Designing a nanobody against a Chloroflexota NTPase

The site on this NTPase from Chloroflexota posed a problem of mixed chemistry. It consisted mostly of loops, where charged side chains and exposed backbone lay beside nonpolar proline and alanine. A binder had to cover the nonpolar patches while compensating the polar groups for the water it displaced. Every structure and outcome described here was computed, not measured.

Target sequence: MTAPALWLLTGPRGAGKTLFCRRFAEHARAAGWEAAGLLSPAVFENGVKTGILAENLQTGETRPLASAASRPPFDLQLGDWFFDRAALDWGSRVLEDSLPCDLLIVDELGPLELLRAAGWASALPALRQTAYRLGLIVVRTELAANARAALPVAGTIHLDRSSAPEAEALRWWEQLSGDSPA

Starting nanobody: QVKLEESGGGLVQAGGSLRLSCAASERADNVTYMAWFRQAPGAEREFVAVINWSSGSTYYADSVKGRFTISRDNAKVTVYLQMNNLKREDTAVYFCAVKVIRYNDGQEYRKVYWGQGTQVTVSS

Predicted structure:
């Protein structure tokens, strides 16, 4: 019997990491796995990122999480962004209630979580409990070493802008979910 | 909310066996998983075993594979943990957890409820 495994997903902005995560979850669900976790879709206005949503992967429910501008309810500054504290708390509860599951996806853990014990840093102990068959954590490439120090990482998937994220999601699903060698 | 009733803990000599059970006050068709976790003094809570309620599939922490078996009685919404060949490092409070489907304004979500825990002590 194989131990639960946690994998990092890295790559530059625009490489299709969120699309990879959504397709990977679809493959898992088609195989009868419960997929759960959090996504952080960007909000764009005229091509400029102006906000961040928190999305429950399992239900599709979203909350406005952060804004580029300080204004109610976005009055908690963390890094370059202004967060809604209630949305952060909501995301923490979503993560707590995601486990146990078969597939856990967290898109994304950043410097707030990995370096500063902020944002969704409370998710780190839950990820270490490994109450999932497979975990997939989106992390910036420069933070991959920090993630490996904090979490039981089994491997890393790297996408670049030339990658076909939907095809990569299928290929990696087949490699990570089965008992057969790829 | 959901009531979880754990039982079967106690004191046992190393090499011995115990069987834990946990009944949930929930409809079986709302349950997605039941699981066991444990927490030793001064340690973080750790995962032990889980059963997917619909499929019956299971997975285990490496430290208990081959010694512990999780099972269920679907109709009684009850999960069991058969613990064989117990070791001193298995000494902990064992917690039952149940993951259930809930609805808010027609929108589905998941919620995890925890038992109060039952002590397992393995003496050498």
């Amino acid at each position: 019997m194989t131990a639960p495994a946690l994998w990092l997903l890295t790559g530059p902005r625009g490489a299709g990491k969120t699309l990879f995560c959504r397709r990977f979850a679809e493959h898992a669900r088609a195989a009868g796995w419960e997929a759960a976790g959090l996504l952080s879709p960007a909000v764009f206005e005229n091509g400029v990122k102006t906000g961040i949503l928190a999305e429950n992967l399992q239900t599709g429910e979203t909350r406005p999480l952060a804004s580029a501008a300080s204004r109610p309810p976005f009055d908690l500054q963390l890094g370059d962004w202004f967060f809604d504290r209630a949305a952060l708390d909501w995301g923490s509860r979503v993560l707590e209630d995601s486990l146990p599951c078969d597939l856990l996806i967290v898109d994304e853990l950043g410097p707030l979580e990995l370096l500063r014990a902020a944002g969704w840093a409370s998710a780190l102990p839950a990820l270490r409990q490994t109450a999932y068959r497979l975990g997939l954590i989106v992390v910036r490439t420069e933070l991959a070493a920090n993630a490996r120090a904090a979490l039981p990482v089994a491997g890393t998937i790297h996408l670049d802008r030339s990658s076909a994220p939907e095809a990569e999601a299928l290929r990696w699903w087949e490699q990570l979910s089965g008992d057969s060698p790829a | 909310q959901v009531k979880l009733e754990e039982s079967g803990g106690g004191l046992v000599q190393a090499g011995g066996s115990l069987r834990l059970s946990c009944a949930a006050s929930e409809r079986a068709d709302n349950v997605t998983y039941m699981a066991w976790f444990r927490q030793a003094p001064g340690a973080e809570r750790e995962f032990v075993a889980v059963i997917n309620w619909s499929s019956g599939s299971t997975y285990y922490a490496d430290s208990v594979k081959g010694r512990f078996t999780i099972s269920r009685d679907n109709a009684k919404v009850t999960v069991y943990l058969q613990m064989n060949n117990l070791k001193r490092e298995d000494t902990a409070v064992y917690f039952c957890a149940v993951k259930v489907i809930r609805y808010n304004d027609g929108q589905e979500y998941r919620k995890v409820y925890w038992g109060q825990g039952t002590q397992v002590t393995v003496s050498s």

Numbering runs sequentially along each chain and follows no antibody scheme. Substitutions always refer to the binder, whose binding loops are CDR1, CDR2 and CDR3. Each variant was made from, and compared with, the best design so far, called the working design.

The first variant combined A35P in CDR1 with R110I in CDR3. Binder A35 had grazed target P100, while R110 had formed a salt bridge with target E34 and rested against Q58. Once these substitutions were made, the predicted interaction was severely undermined. No reliable pose emerged, and the damage could not be assigned to either change.

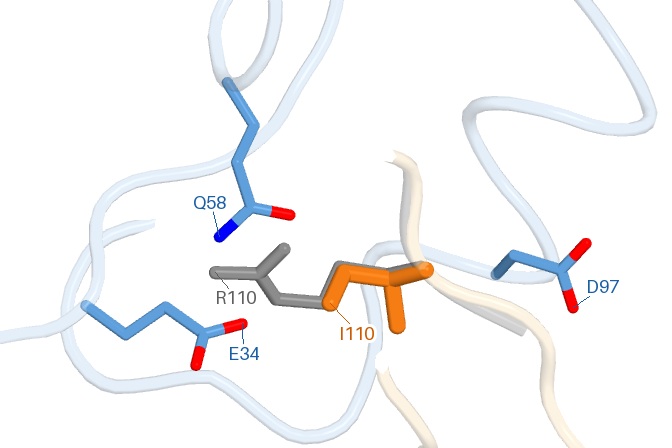
R110I overlaid on the earlier pose, with the old side chain gray, the new one orange, and target E34, Q58 and D97 blue. Only one of the repeated predictions is pictured each time, with dashes for its possible hydrogen bonds; some don't hold up in repeat predictions, and the text doesn't count them.

Next, R110I was tried alone, removing the same arginine from target E34 and Q58. The substitution greatly reduced predicted affinity. Isoleucine still touched Q58 but could not pair with E34, and the short, branched side chain probably offered too little in exchange.

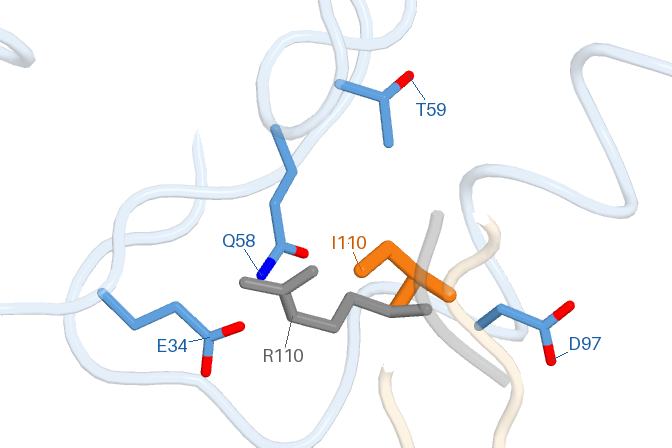
R110I beside target E34, Q58, T59 and D97.

S55T and Y59F came together in CDR2. Binder S55 had no stable contact, whereas Y59 had lain against target A131, Y132 and R133 and hydrogen-bonded to the backbone of C101, A131 and Y132. The pair improved predicted affinity and was carried forward. Binder T55 found no steady partner, while F59 kept the packing and added target P4. Losing the hydroxyl may have let the ring settle better, although this variant did not separate the two changes.

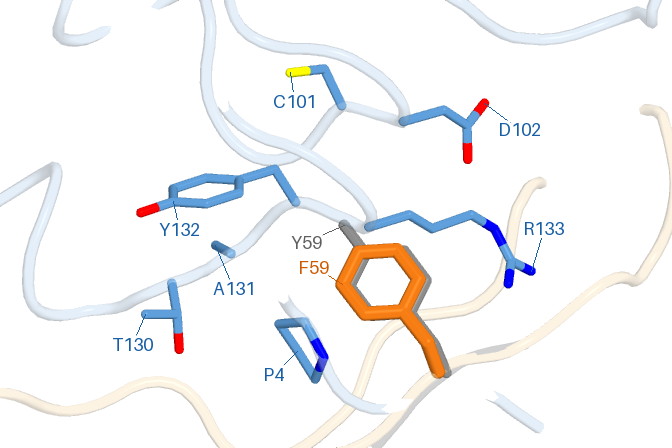
Y59F among target P4, C101, A131, Y132 and R133.

T32D and R110L changed a CDR1 threonine that had brushed target E34 and the arginine that had contacted E34 and Q58. For this variant, binding was expected to be far weaker than the working design's. It could not be placed with confidence. Adding a negative charge near E34 while removing a positive one plausibly created repulsion.

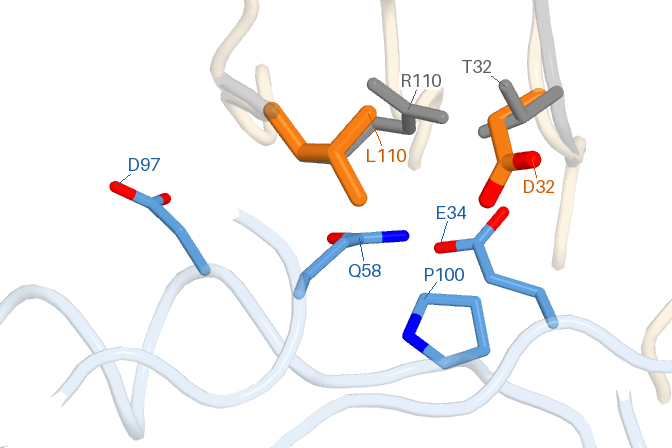
T32D and R110L overlaid on the earlier pose, near target E34, Q58, D97 and P100.

Y33M was paired with S54K. Binder Y33 in CDR1 had covered target E34, P100, C101 and D102 and hydrogen-bonded to D102, while S54 in CDR2 had no lasting contact. The pair appeared to leave modelled affinity higher, and both entered the working design. Methionine packed against E34, P100 and C101, and binder K54 remained free. Binder N52 and T55 now reached target G32 and binder K99 leaned on target E34, although some contacts were lost, including the salt bridge from binder E44 to target R128. A flexible methionine may have let CDR2 approach, but the lysine's charge could also have helped.

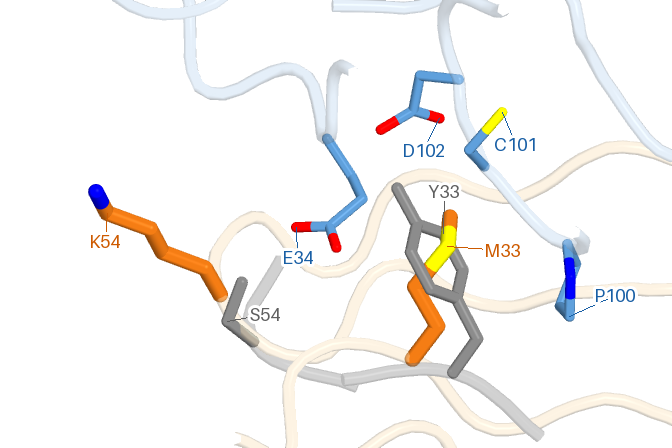
Y33M and S54K with target E34, P100, C101 and D102.

T32F and A35P altered CDR1 residues that had only skimmed target E34 and P100, respectively. Predicted affinity afterward was much reduced. Both new side chains packed against those partners, but binder S57 lost its hydrogen bond to target R133. Proline may have strained the binder's backbone, or phenylalanine may have suited the charged E34 poorly.

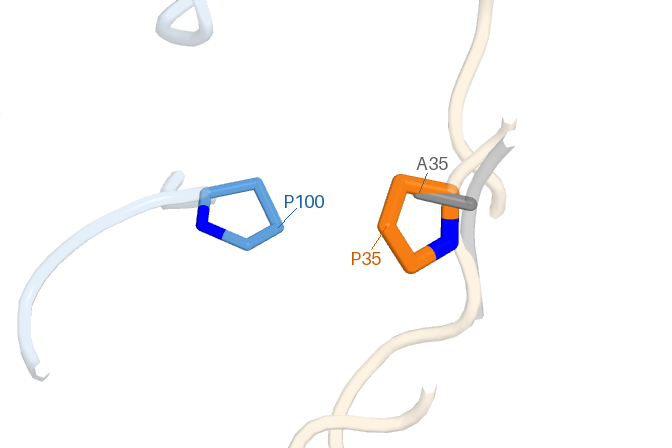
A35P next to target P100.

F59M replaced the ring that lay against target P4, Y132 and R133. With this substitution made, the modelled interaction was badly undermined. Methionine touched target A131, Y132 and R133 but not P4. This patch seemed to prefer a flat, rigid ring to a flexible chain, even a hydrophobic one.

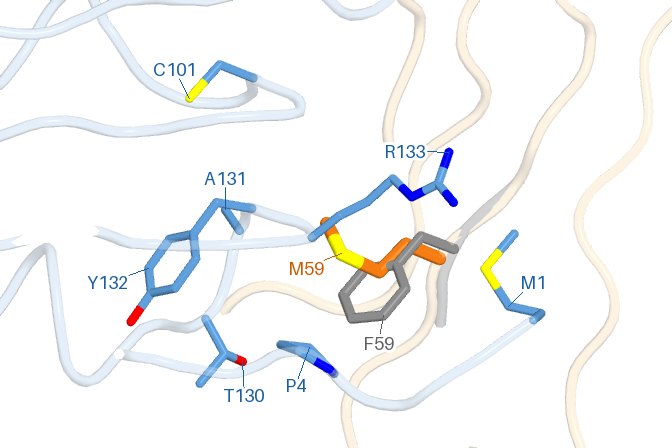
F59M among target P4, A131, Y132 and R133.

T55S and F59L changed the threonine on target G32 and the ring on target P4, Y132 and R133. These substitutions sharply reduced computed affinity. Leucine kept the ring's partners, but binder S55 and N52 lost hold of G32, and binder M33 left target E34. The result fitted a preference for an aromatic residue at binder position 59, though the missing threonine methyl could have contributed.

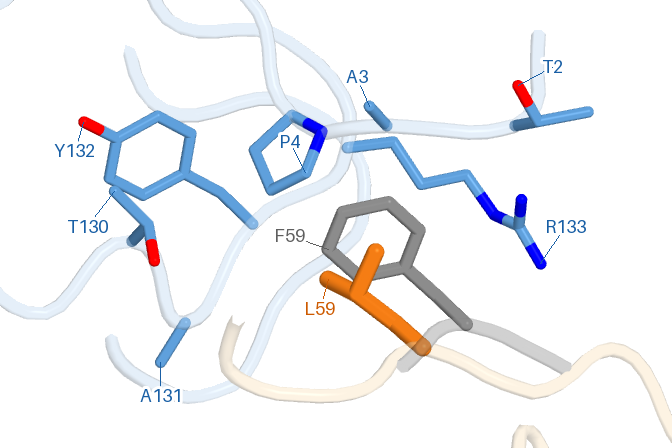
F59L with target P4, A131, Y132 and R133.

N52L and T55I followed in CDR2. Binder N52 had hydrogen-bonded to target D102 and the backbone of G32, and T55 had rested on that glycine. The pair weakened predicted affinity greatly. No dependable pose was found, but larger nonpolar side chains may have crowded these polar groups without satisfying them.

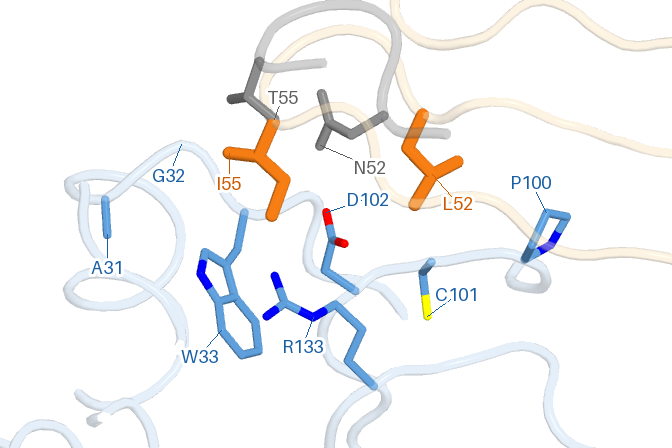
N52L and T55I near target G32, W33, D102 and R133.

N52L was then combined with F59L, changing the asparagine bonded to target G32 and D102 and the ring against P4, Y132 and R133. Binding was expected to fall far below the working design's. The pose was again uncertain. Each substitution had already appeared in a poor variant, but neither had been tested alone.

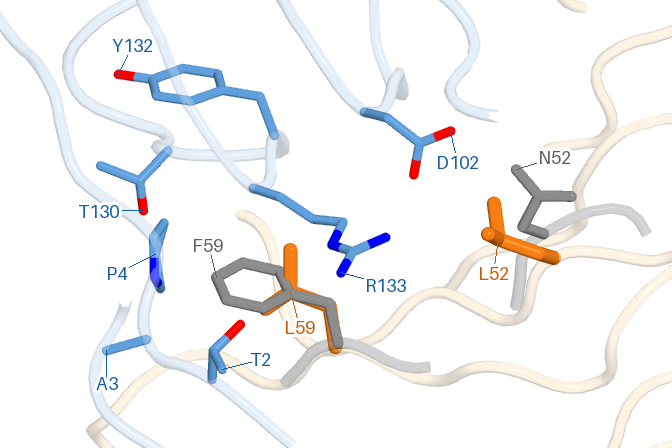
N52L and F59L with target P4, D102, Y132 and R133.

N52S shortened the side chain that linked target G32 and D102. It seemed to leave predicted affinity about where it was, and it was not kept. Serine made no stable contact, and binder T55 and R110 lost their links to target G32 and E34. However, binder E44 regained its salt bridge to target R128, and the backbone of binder V112 bonded to target D97. The asparagine's hydrogen bonds were apparently dispensable, perhaps because these gains offset them.

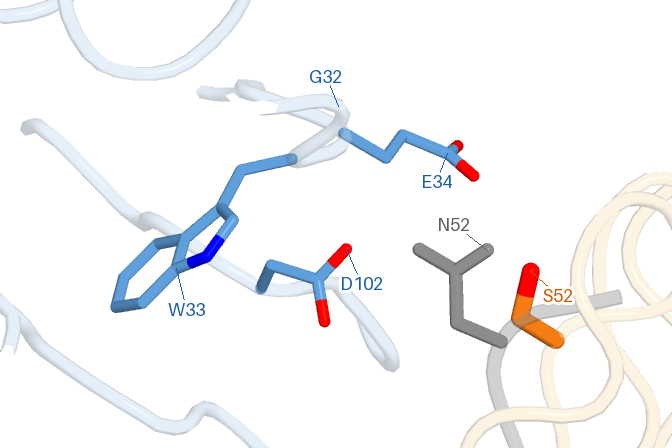
N52S beside target G32, W33, E34 and D102.

R110Y replaced the arginine that paired with target E34 and leaned on Q58. Predicted affinity after this substitution was improved, and it joined the working design. Tyrosine lay across target Q58 and T59, binder K99 gained a hydrogen bond to Q58, and binder E108 reached T59. The arginine's salt bridge was therefore not essential. A broad ring probably repaid its loss with packing that isoleucine could not supply, while K99 still balanced the charge of E34.

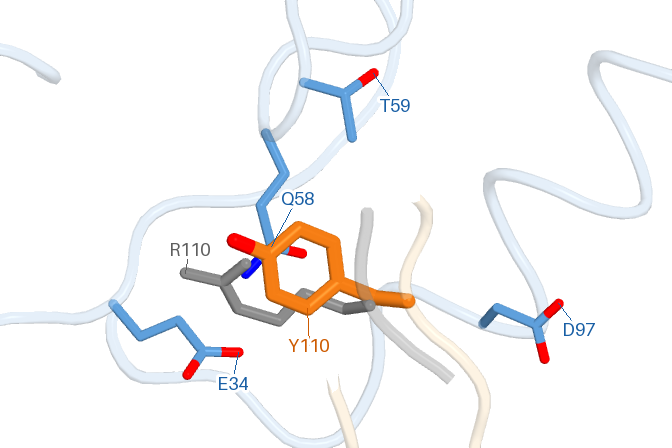
R110Y with target E34, Q58, T59 and D97.

T32Y came with Y109N in CDR3. Binder T32 by now hydrogen-bonded to target E34, and Y109 had scarcely reached target T59. Once both were made, the predicted interaction was heavily undermined. The new tyrosine pressed on E34, and the asparagine only brushed target T59 and E61. Binder K99 lost its salt bridge to E34, and binder E108 left T59. Bulk at position 32 may have displaced the lysine, which had also lost packing on E34 in the T32F variant, though neither change was isolated.

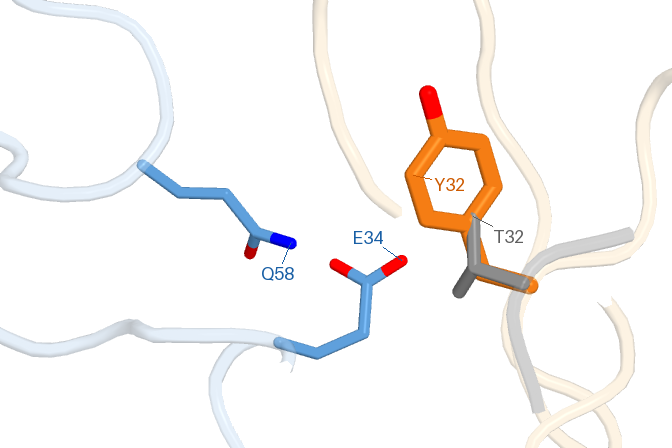
T32Y near target E34 and Q58.

M33N and K99H were tried together. Binder M33 had spanned target E34 and P100 to D102. Binder K99 in CDR3 had paired with target E34 and hydrogen-bonded to Q58 and the backbone of S98 and P100. The substitutions cut modelled affinity steeply, and no trustworthy pose remained. Histidine, shorter and mostly neutral, probably could not sustain the lysine's network, and asparagine offered less nonpolar surface than methionine.

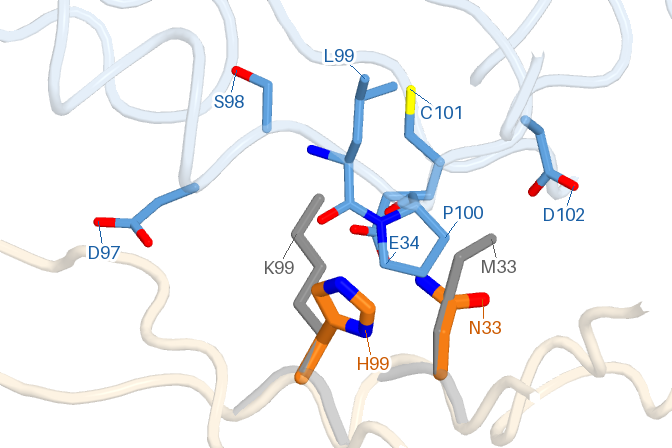
M33N and K99H overlaid on the earlier pose, near target E34, S98, P100 and D102.

A35M enlarged the alanine that lightly touched target P100. This weakened predicted affinity by a wide margin. Methionine packed against P100 and no other contact was lost, so the contacts did not explain the result. Crowding was one possibility.

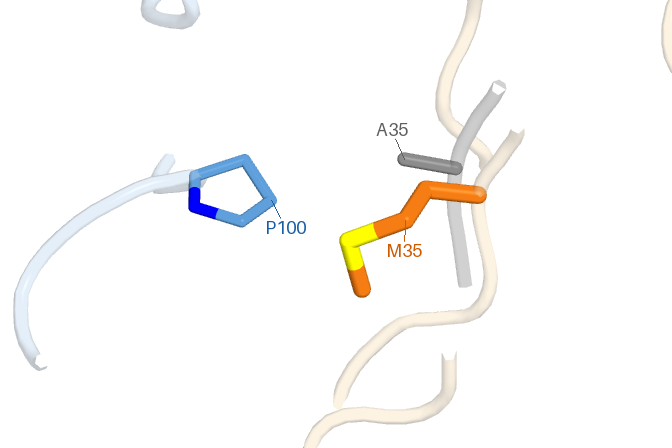
A35M beside target P100.

N52H and K99R changed the asparagine bonded to target G32 and D102 and the lysine held by target E34, Q58, S98 and P100. This variant was expected to bind much more weakly than the working design. Its pose was unresolved. Arginine preserved the charge, but its broad tip may not have fitted the lysine's place, and histidine could equally have been responsible.

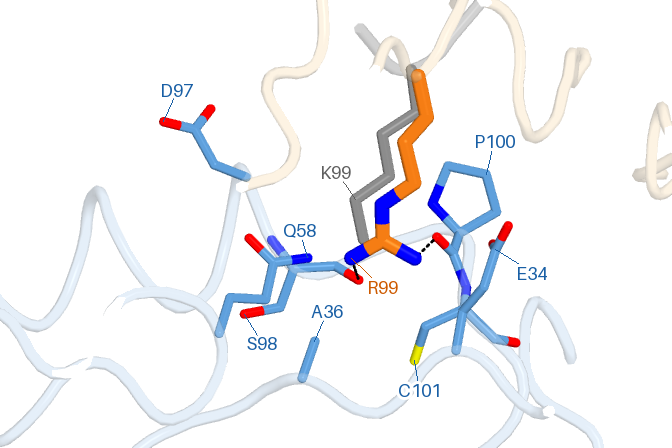
K99R among target E34, Q58, S98 and P100.

M33R was combined with F59Y. Binder M33 had covered target E34 and P100 to D102, and F59 now lay on target M1, A131, Y132 and R133. The pair appeared to leave computed affinity lower. Arginine formed salt bridges with E34 and D102, and tyrosine packed against target P4, Y132 and R133. However, binder T32 and N52 lost their hydrogen bonds to those same acids, and binder T55 left target G32. The arginine may simply have competed with its neighbours, and the restored hydroxyl may have carried its own cost.

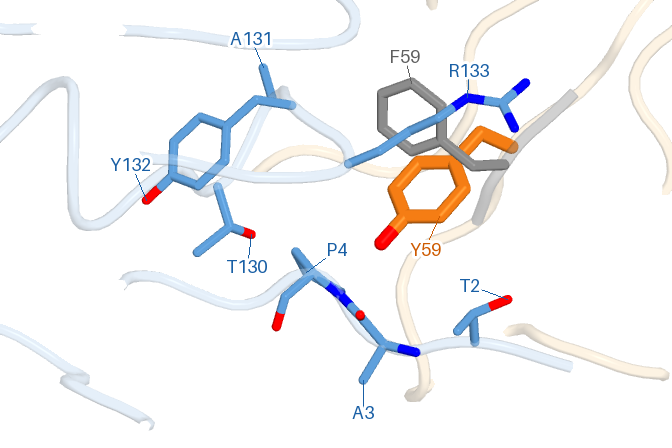
F59Y with target P4, A131, Y132 and R133.

The best design overall carried Y33M, S54K, S55T, Y59F and R110Y. It was predicted to bind far better than the starting nanobody, with a confidently modelled interface.

Final sequence: QVKLEESGGGLVQAGGSLRLSCAASERADNVTMMAWFRQAPGAEREFVAVINWKTGSTFYADSVKGRFTISRDNAKVTVYLQMNNLKREDTAVYFCAVKVIRYNDGQEYYKVYWGQGTQVTVSS

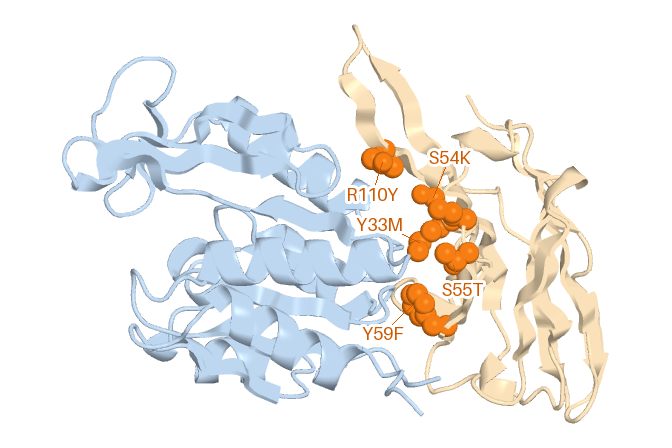
The final complex, with the target pale blue, the binder pale orange, and side chains that differ from the start as orange spheres.

The predictions favored aromatic rings at two binder positions: phenylalanine at 59, against target A131 to R133 and the target's N terminus, and tyrosine at 110, across target Q58 and T59. Single substitutions supported both choices. They also favored methionine at binder position 33, over target P100, and lysine at 99, joining target E34 to nearby backbone, although that evidence came from paired changes. Small polar residues suited binder positions 32, 52 and 55, near target G32, E34 and D102, and alanine suited position 35.

The predictions argued against the aliphatic replacements tried at binder positions 59 and 110, and against methionine at 35. Less certainly, they disfavored proline at 35, bulk or negative charge at 32, larger residues at 52, asparagine or arginine at 33, and replacing K99. A new salt bridge or extra packing did not guarantee better predicted binding, particularly when neighbouring residues lost their own contacts.